Designing a minibinder for an AAA+ ATPase domain-containing protein

An arginine in a loop marks this site on the target, an AAA+ ATPase domain-containing protein. It offers a partner a positive charge, a long side chain to lean against and a backbone open to hydrogen bonding. Every structure and binding outcome here is computed, not measured.

Target sequence: MNEENKIKVPPAFSYKDIAKRKFNTMKFEGDWLELIGEPEVSGCWIIWGLSGNGKTRFALQLAKYLTKFQKVFYNTLEEGMKLSFRKALEANNMQSVGSRFSFYSDDLEQLKARLRKERSPNIIFIDSLQYLSANREDLKALLNEFKNKLFIFISHAQGSQPKGEVADEIRYHSDVKIRVHKFLASPAETTRYGGNKPMVIWEEGYRRENVILN

Starting binder: DLEELADAFMEALKAFAQNVESEEAFKDLMDAQNALEMYAYDSDDDDDDDDLFDFVGEGQKLYFALTSGNDEEIEEFMEYFKSKGYDFDFSQ

Here is the predicted structure of the unmutated complex.
Amino acid sequence: MNEENKIKVPPAFSYKDIAKRKFNTMKFEGDWLELIGEPEVSGCWIIWGLSGNGKTRFALQLAKYLTKFQKVFYNTLEEGMKLSFRKALEANNMQSVGSRFSFYSDDLEQLKARLRKERSPNIIFIDSLQYLSANREDLKALLNEFKNKLFIFISHAQGSQPKGEVADEIRYHSDVKIRVHKFLASPAETTRYGGNKPMVIWEEGYRRENVILN
Amino acid sequence: DLEELADAFMEALKAFAQNVESEEAFKDLMDAQNALEMYAYDSDDDDDDDDLFDFVGEGQKLYFALTSGNDEEIEEFMEYFKSKGYDFDFSQ
Repeated sequence: MNEENKIKVPPAFSYKDIAKRKFNTMKFEGDWLELIGEPEVSGCWIIWGLSGNGKTRFALQLAKYLTKFQKVFYNTLEEGMKLSFRKALEANNMQSVGSRFSFYSDDLEQLKARLRKERSPNIIFIDSLQYLSANREDLKALLNEFKNKLFIFISHAQGSQPKGEVADEIRYHSDVKIRVHKFLASPAETTRYGGNKPMVIWEEGYRRENVILN
Repeated sequence: DLEELADAFMEALKAFAQNVESEEAFKDLMDAQNALEMYAYDSDDDDDDDDLFDFVGEGQKLYFALTSGNDEEIEEFMEYFKSKGYDFDFSQ
């Protein structure tokens, strides 16, 4: 009998369980915590919205925030290397995070080749899913090969939902599901990580679209 | 090799500086940047990688400063490249 006090009820979790959880999550703060929660470092997320509603601005803001935790690769398929994408990078001050944010236009085979490199980024944006030209089998294989990475798919919308069967399947399996509408990013349901509060993407744009003008 | 890739990046940056509105020059610069990043992804030595990623990151700062026309930022970021042995003049 080496315990001198009465038996105490131990915590529900061991120290190892708590330490593991800390290694596997990103400690989000502020508006990001309220929108998403404290997400795991790997998985699958989807963001969808109609053109002109702030989807790219939100994606870049999210990418910038995620560089606090890991390197981010942004696969700019829809806009490519055009002036419009350069303007979006400038508007969101993406240069401030240096090489922790990188971007290029990879097709599926080029993307896989990139991600097989040992020092490749662990957070991958696909902007947009429709331009990747990947079927369900291709996407399943991609996600299965890179289980340690976080994939964030940006999708076109049809009405209030992601456009097409492939996007809908990604949505069904995604840990985080965010609809972008009139410069508001809203979880479609409480995320797997407990986030459930919408986030304003751009105050002026949100006010223009969401307030009654006199 | 790395020296060739770094030189190609700096040449693409110089060409971009002469016409910051050129989509072709920007694409060429991004292609050169990507080649450096792909090389860095393969490196086994973390210390060497930090230098290469710093090099790319300073290049990003410089081409955004060139776009904005901020002479103080351009001079500041060019000092980094001078310290690495590059010397180029945007006055032409």

The arginine is R119, in a basic patch with the target's R114 and K117. The site also includes nonpolar M81, L89 and F103. The helical binder meets it mainly with its second and third helices. Each design mutates the best binder so far, the incumbent, and is compared with it.

Problem 1. Binder N34 touches target Y104 and hydrogen bonds to R114, while binder D49 forms a salt bridge with R119. What do N34H and D49N do?

Solution. Predicted binding is weaker, so the starting binder stays. H34 keeps the old contacts, but neutral N49 has no steady partner. The lost charge pair is the likely cost.

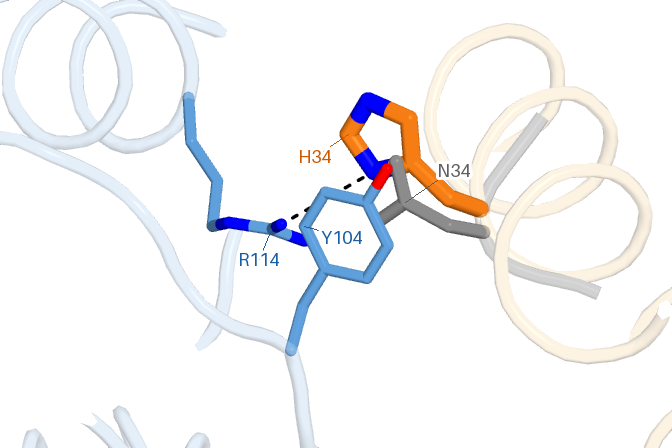
N34H beside target Y104 and R114, with the old side chain gray, the new one orange and target residues blue. Each close-up shows one of several predicted models, with close polar atoms joined by dashes; the text goes by what most predictions agree on, which may be fewer bonds.

Problem 2. In helix 2, E23 lies against target K82 and L83 and hydrogen bonds to the L83 backbone. What happens with E23D plus N34L, at the position facing target Y104 and R114?

Solution. The pair weakens predicted binding and is dropped. The shorter D23 keeps the backbone bond but no longer nestles against L83, and L34 cannot hydrogen bond to R114. Either mutation could be responsible.

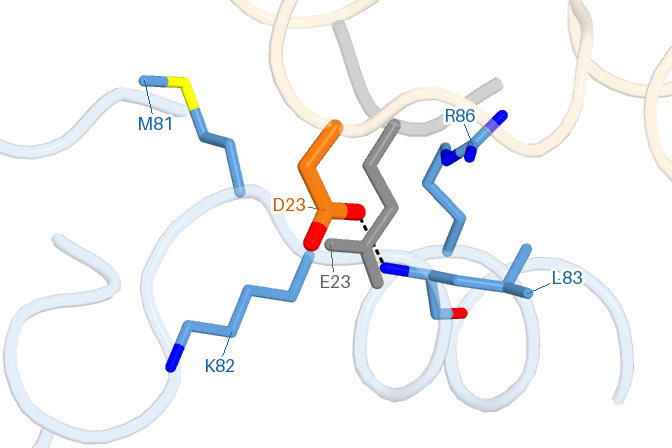
E23D near target M81, K82, L83 and R86.

Problem 3. In helix 3, D49 pairs with target R119, and F53 rests on target S99, bonding to it through the binder's backbone. How do D49Y and F53D fare?

Solution. Predicted binding is stronger, and this becomes the incumbent. Y49 lies against target K71 and R119 and hydrogen bonds to K71. D53 forms a salt bridge with K71 and a hydrogen bond with S99. Exchanging the places of ring and acid probably helps by recruiting the lysine while still covering the arginine.

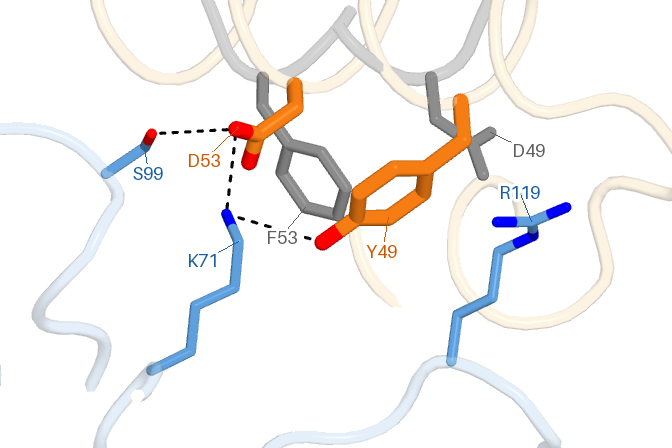
F53D and D49Y with target K71, S99 and R119.

Problem 4. Binder D31 hydrogen bonds to target Y104, and N34, a helical turn away, to target R114. What follows from D31W and N34Q?

Solution. Predicted binding is about the same, and the incumbent stays. W31 only grazes Y104, while Q34 touches it without bonding to R114. This suggests that neither hydrogen bond is essential.

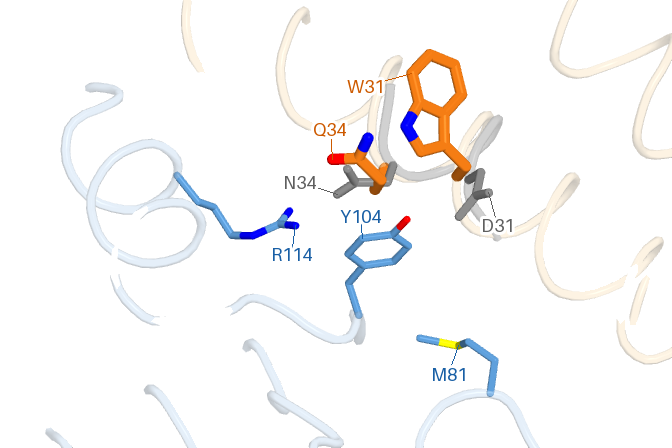
N34Q and D31W near target M81, Y104 and R114.

Problem 5. In helix 2, Y41 sits among target R114, K117, R119, S120 and P121, its backbone bonded to that of R119. What comes of Y41R together with N34T, opposite target Y104 and R114?

Solution. Binding is predicted to be far weaker, and both are discarded. T34 touches only Y104. R41 keeps R119 and P121 but loses the backbone bond and brings a positive charge close to R114, so repulsion probably compounds the poorer fit.

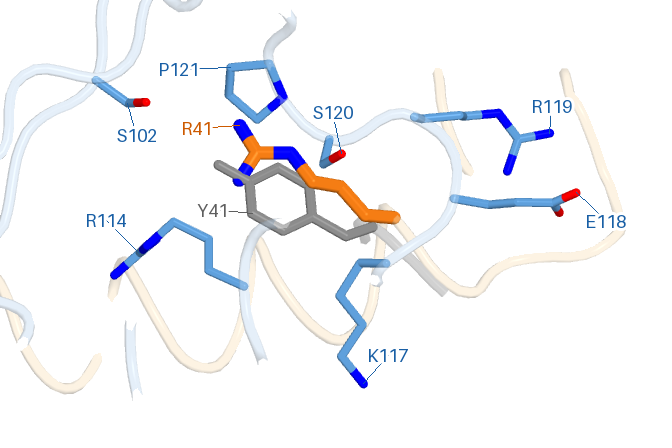
Y41R among target R114, K117, R119 and P121.

Problem 6. Binder Y41 lies in the basic patch, and binder D46 forms a salt bridge with target R119. What about Y41I and D46E?

Solution. The incumbent holds, as predicted binding weakens. I41 keeps the backbone bond but misses target R114 and P121, and E46 hardly reaches R119. Both losses may matter. Notice that preserving a charge need not preserve a salt bridge.

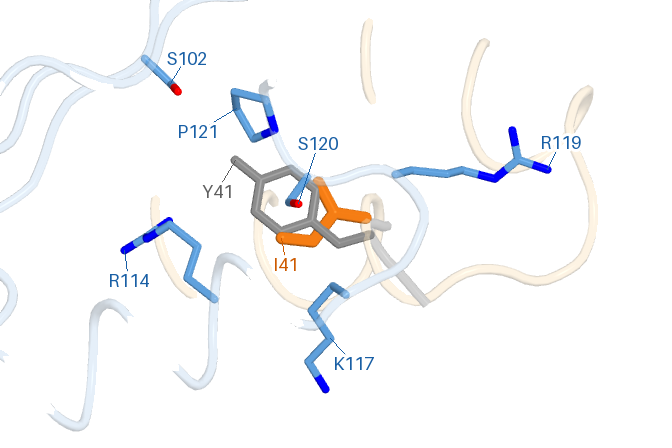
Y41I among target R114, K117, R119, S120 and P121.

Problem 7. Binder E23 meets target K82 and L83, and Y41 meets the loop around R119. How does the interface respond to E23W and Y41W?

Solution. Modelled binding is weaker, so neither is kept. W41 retains the tyrosine's contacts and adds target S102, but W23 loses L83, and binder F26 comes away from target F103. The bulky rings may disturb how helix 2 sits.

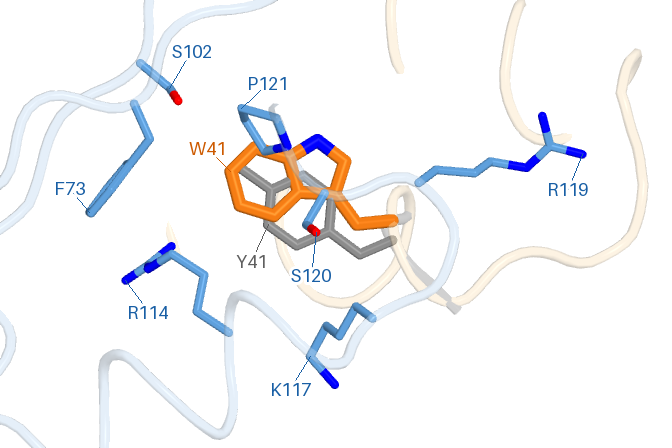
Y41W with target F73, S102, R114 and R119.

Problem 8. Binder E37 just brushes target S102, a turn before Y41 and its seat in the basic patch. What do E37Q and Y41Q bring?

Solution. They bring weaker predicted binding and are set aside. Q37 remains peripheral, while Q41 keeps the backbone bond but loses target R114 and P121. A flexible amide probably fills this space less well than a ring.

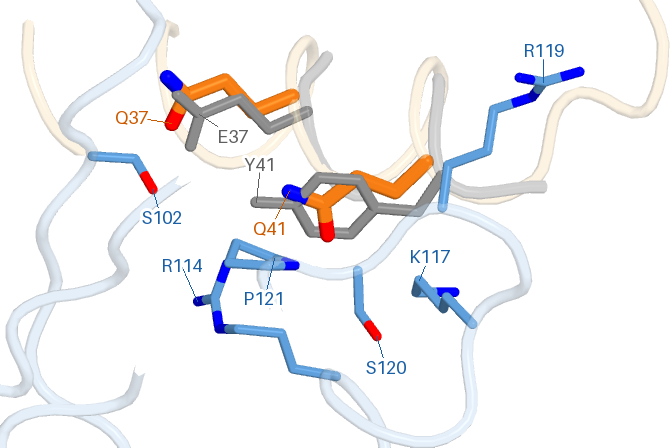
Y41Q and E37Q near target S102, R114, R119 and P121.

Problem 9. In helix 2, F26 is tucked against target M81, R86 and F103. What if F26K accompanies Y41W in the basic patch?

Solution. Predicted binding becomes much weaker, and the incumbent remains. W41 again keeps the old contacts, but K26 gives up M81 and F103 and places its charge beside R86. Binder F16 also loses R86. Repulsion and lost nonpolar contact at position 26 are plausible causes.

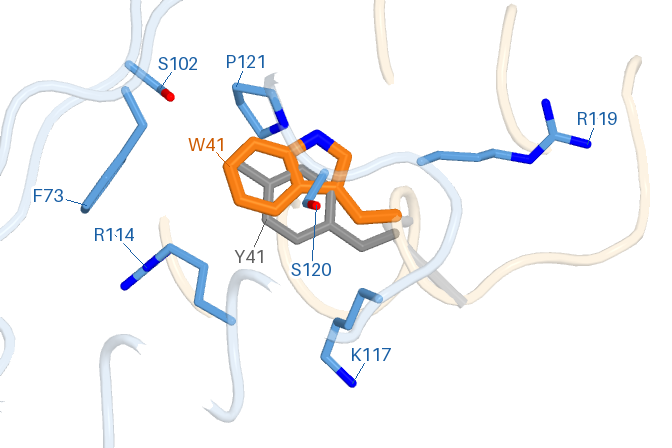
Y41W beside target S102, R114, K117 and R119.

Problem 10. Binder A40 skims target R119, and binder D48 has no lasting target contact. What is the effect of A40Q and D48E?

Solution. Stronger predicted binding makes this the new incumbent. Q40 only grazes target K71 and E48 has no steady partner, so their own contacts do not explain the gain. It may be indirect: Y49 now bonds to the backbone of target R119, and the D53 backbone to target S99.

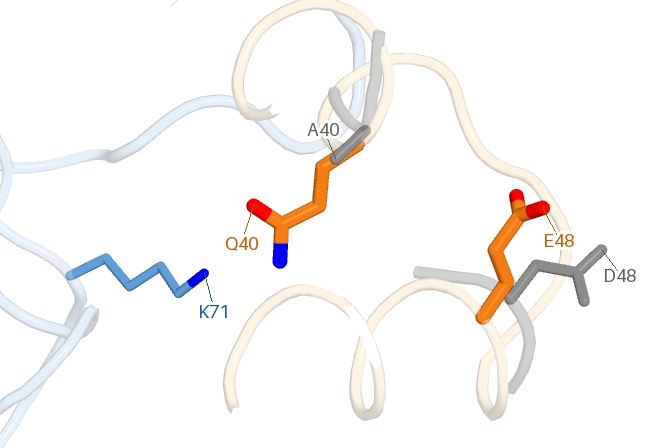
A40Q and D48E with target K71.

Problem 11. In helix 3, F64 covers target L89, E90 and Q95, while D31 in helix 2 bonds to target Y104. Where do D31V and F64K lead?

Solution. Computed binding is far weaker, and the design is dropped. The binder adopts a different placement, with V31 against target L184 and P198 and K64 faintly touching target L213. Putting a charge where a ring covered L89 may have unsettled the original fit.

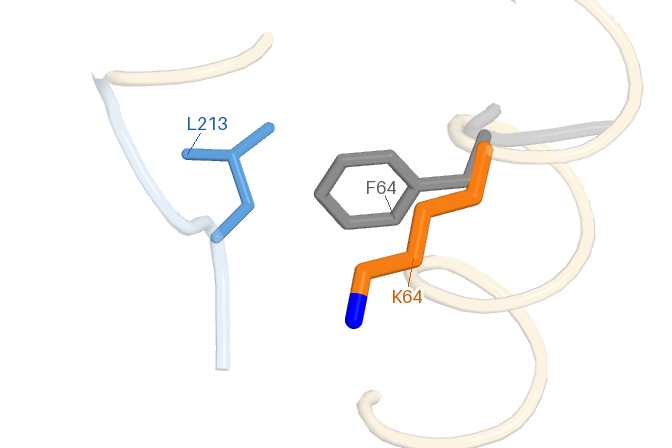
F64K and target L213, with the old binder overlaid on the new placement.

Problem 12. In helix 1, F16 leans on target R86. What results from F16Y together with F64L, which replaces the ring over target L89, E90 and Q95?

Solution. Predicted binding is essentially unchanged, so the incumbent stays. Y16 hydrogen bonds to R86, while binder T67 stops doing so. L64 keeps the ring's partners, suggesting that a nonpolar side chain here need not be aromatic.

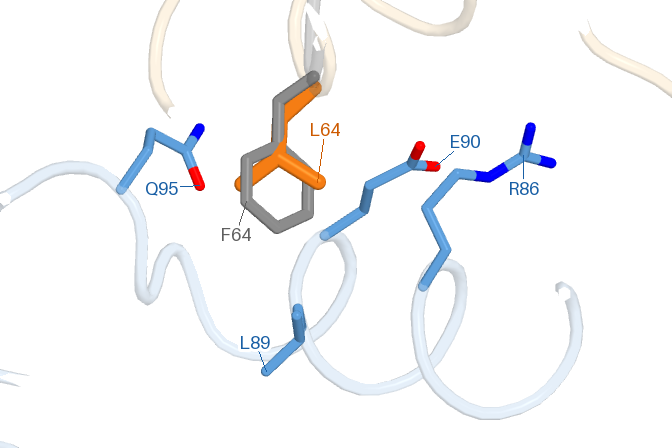
F64L with target R86, L89, E90 and Q95.

Problem 13. Binder D31 bonds to target Y104, and D44, in a binder loop, lightly touches target R119. How do D31F and D44K compare?

Solution. Binding is predicted to be weaker, and neither carries forward. K44 gains a salt bridge with target E118, but F31 scarcely meets Y104 and binder T67 loses its bond to R86. Since design 4 tolerated losing D31, the positive charge near R119 is a reasonable suspect.

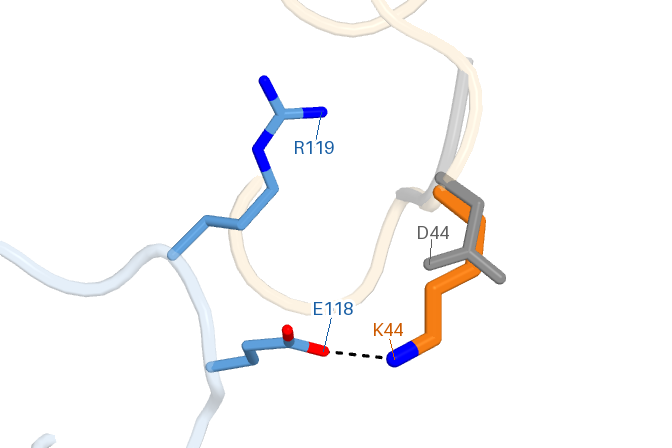
D44K beside target E118 and R119.

Problem 14. In helix 2, M30 rests against target M81 and F103. What happens when M30F joins Y41Q in the basic patch?

Solution. The result is weaker predicted binding, leaving the incumbent in place. F30 keeps the methionine's partners, but Q41 loses target R114, and binder Y49 and T67 lose hydrogen bonds to R119 and R86. Removing the tyrosine may again be costly, though F30 could contribute.

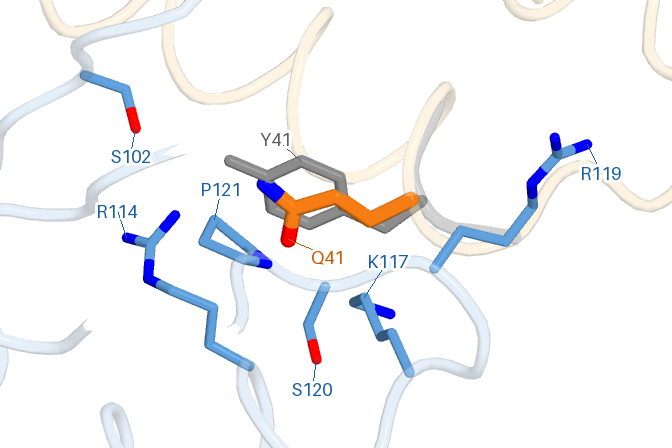
Y41Q among target R114, K117, R119, S120 and P121.

Problem 15. Binder M38 lies along target R114 and K117, and binder D42 forms a salt bridge with K117. What do M38D and D42R do?

Solution. They make predicted binding far weaker and are discarded. The binder shifts, D38 bonds to target S160, and R42 finds no steady partner. Losing the methionine's packing while reversing the charge facing K117 probably dislodges this end of helix 2.

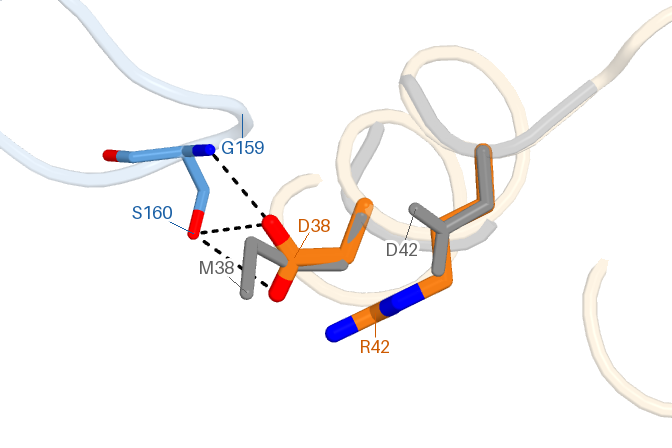
M38D and D42R near target G159 and S160, with the old binder overlaid on the new placement.

Problem 16. In helix 3, Q60 makes glancing contact with target G98, S99 and F101, and F64 covers target L89, E90 and Q95. What about Q60F and F64L?

Solution. Predicted binding strengthens, and the design takes over as incumbent. F60 settles among target L89, M94, Q95, G98, F101 and F103, while L64 keeps L89 and Q95. Binder K61 and Y63 also gain contacts, though E23 loses its hold. Because F64L appeared in a neutral pair in design 12, the likelier source of the gain is F60 filling a largely nonpolar hollow.

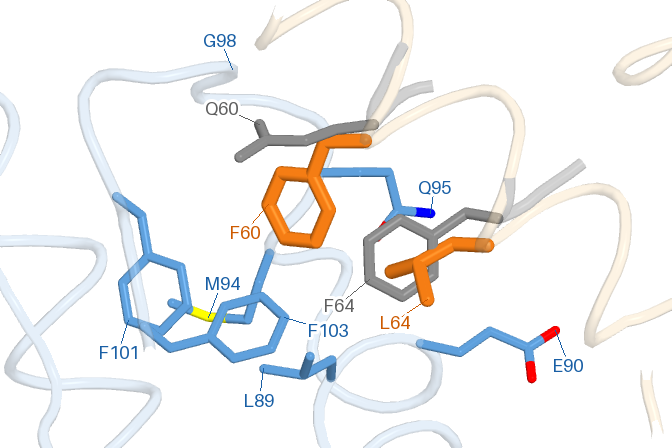
Q60F and F64L with target L89, M94, Q95, F101 and F103.

Problem 17. Binder F26 touches target M81, R86 and F103, and binder F60 occupies that hollow. How do F26H and F60Y fare?

Solution. Modelled binding weakens, so both phenylalanines stay. H26 bonds to the M81 backbone but loses F103, and Y60 loses target L89, M94 and G98. More polar rings seem less suited to these greasy surfaces, though their separate effects are unknown.

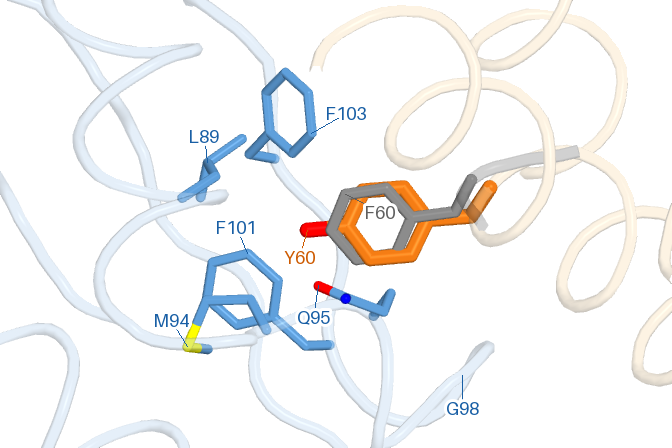
F60Y among target L89, M94, Q95, G98, F101 and F103.

Problem 18. Binder M30 now touches target M81, F103 and Y104, and binder K61 lies against target Q95. What follows from M30F and K61L?

Solution. Predicted binding is weaker, and the incumbent stands. L61 still meets Q95, but F30 loses Y104, and binder F60 trades L89 and Q95 for target V97. The pair may nudge helix 3 out of its favored seat.

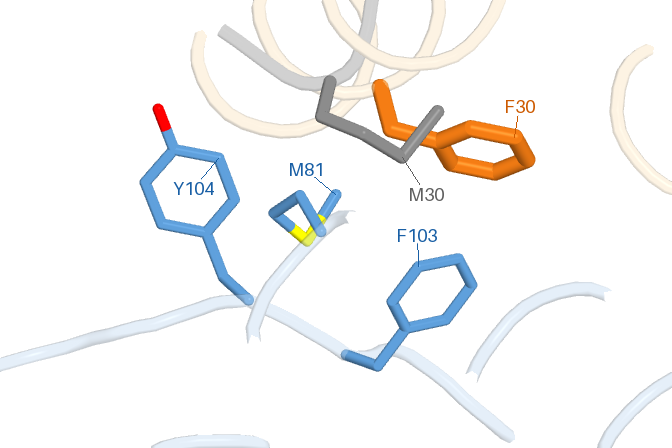
M30F beside target M81, F103 and Y104.

The best binder overall is design 16, carrying A40Q, D48E, D49Y, F53D, Q60F and F64L. Its predicted binding is far stronger than the starting binder's, and its interface is modelled with confidence.

Final binder: DLEELADAFMEALKAFAQNVESEEAFKDLMDAQNALEMYQYDSDDDDEYDDLDDFVGEGFKLYLALTSGNDEEIEEFMEYFKSKGYDFDFSQ

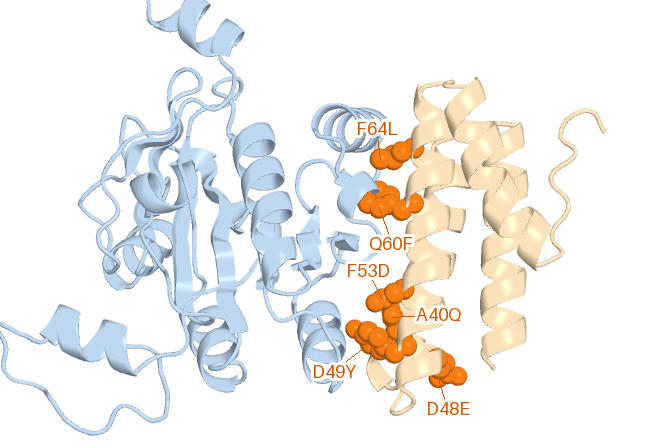
The whole final complex, with the target pale blue, the binder pale orange and side chains that differ from the start as orange spheres.

Against the target's nonpolar surface, the predictions favor phenylalanine at binder positions 26 and 60, flexible methionine at 30, and leucine or phenylalanine at 64. At the basic patch they favor binder Y41, since every design replacing it had weaker predicted binding, supported by M38 and by the acids D42 and D46 facing target K117 and R119. Binder Y49 and D53 together engage target K71. The hydrogen bonds from binder positions 31 and 34 appear more dispensable.

Because mutations came in pairs, these preferences remain inferences. The predictions argue against positive charges on the binder facing target R86, R114 or K117, against charged or more polar replacements over the nonpolar surface, and against bulkier rings at binder positions 30 and 41.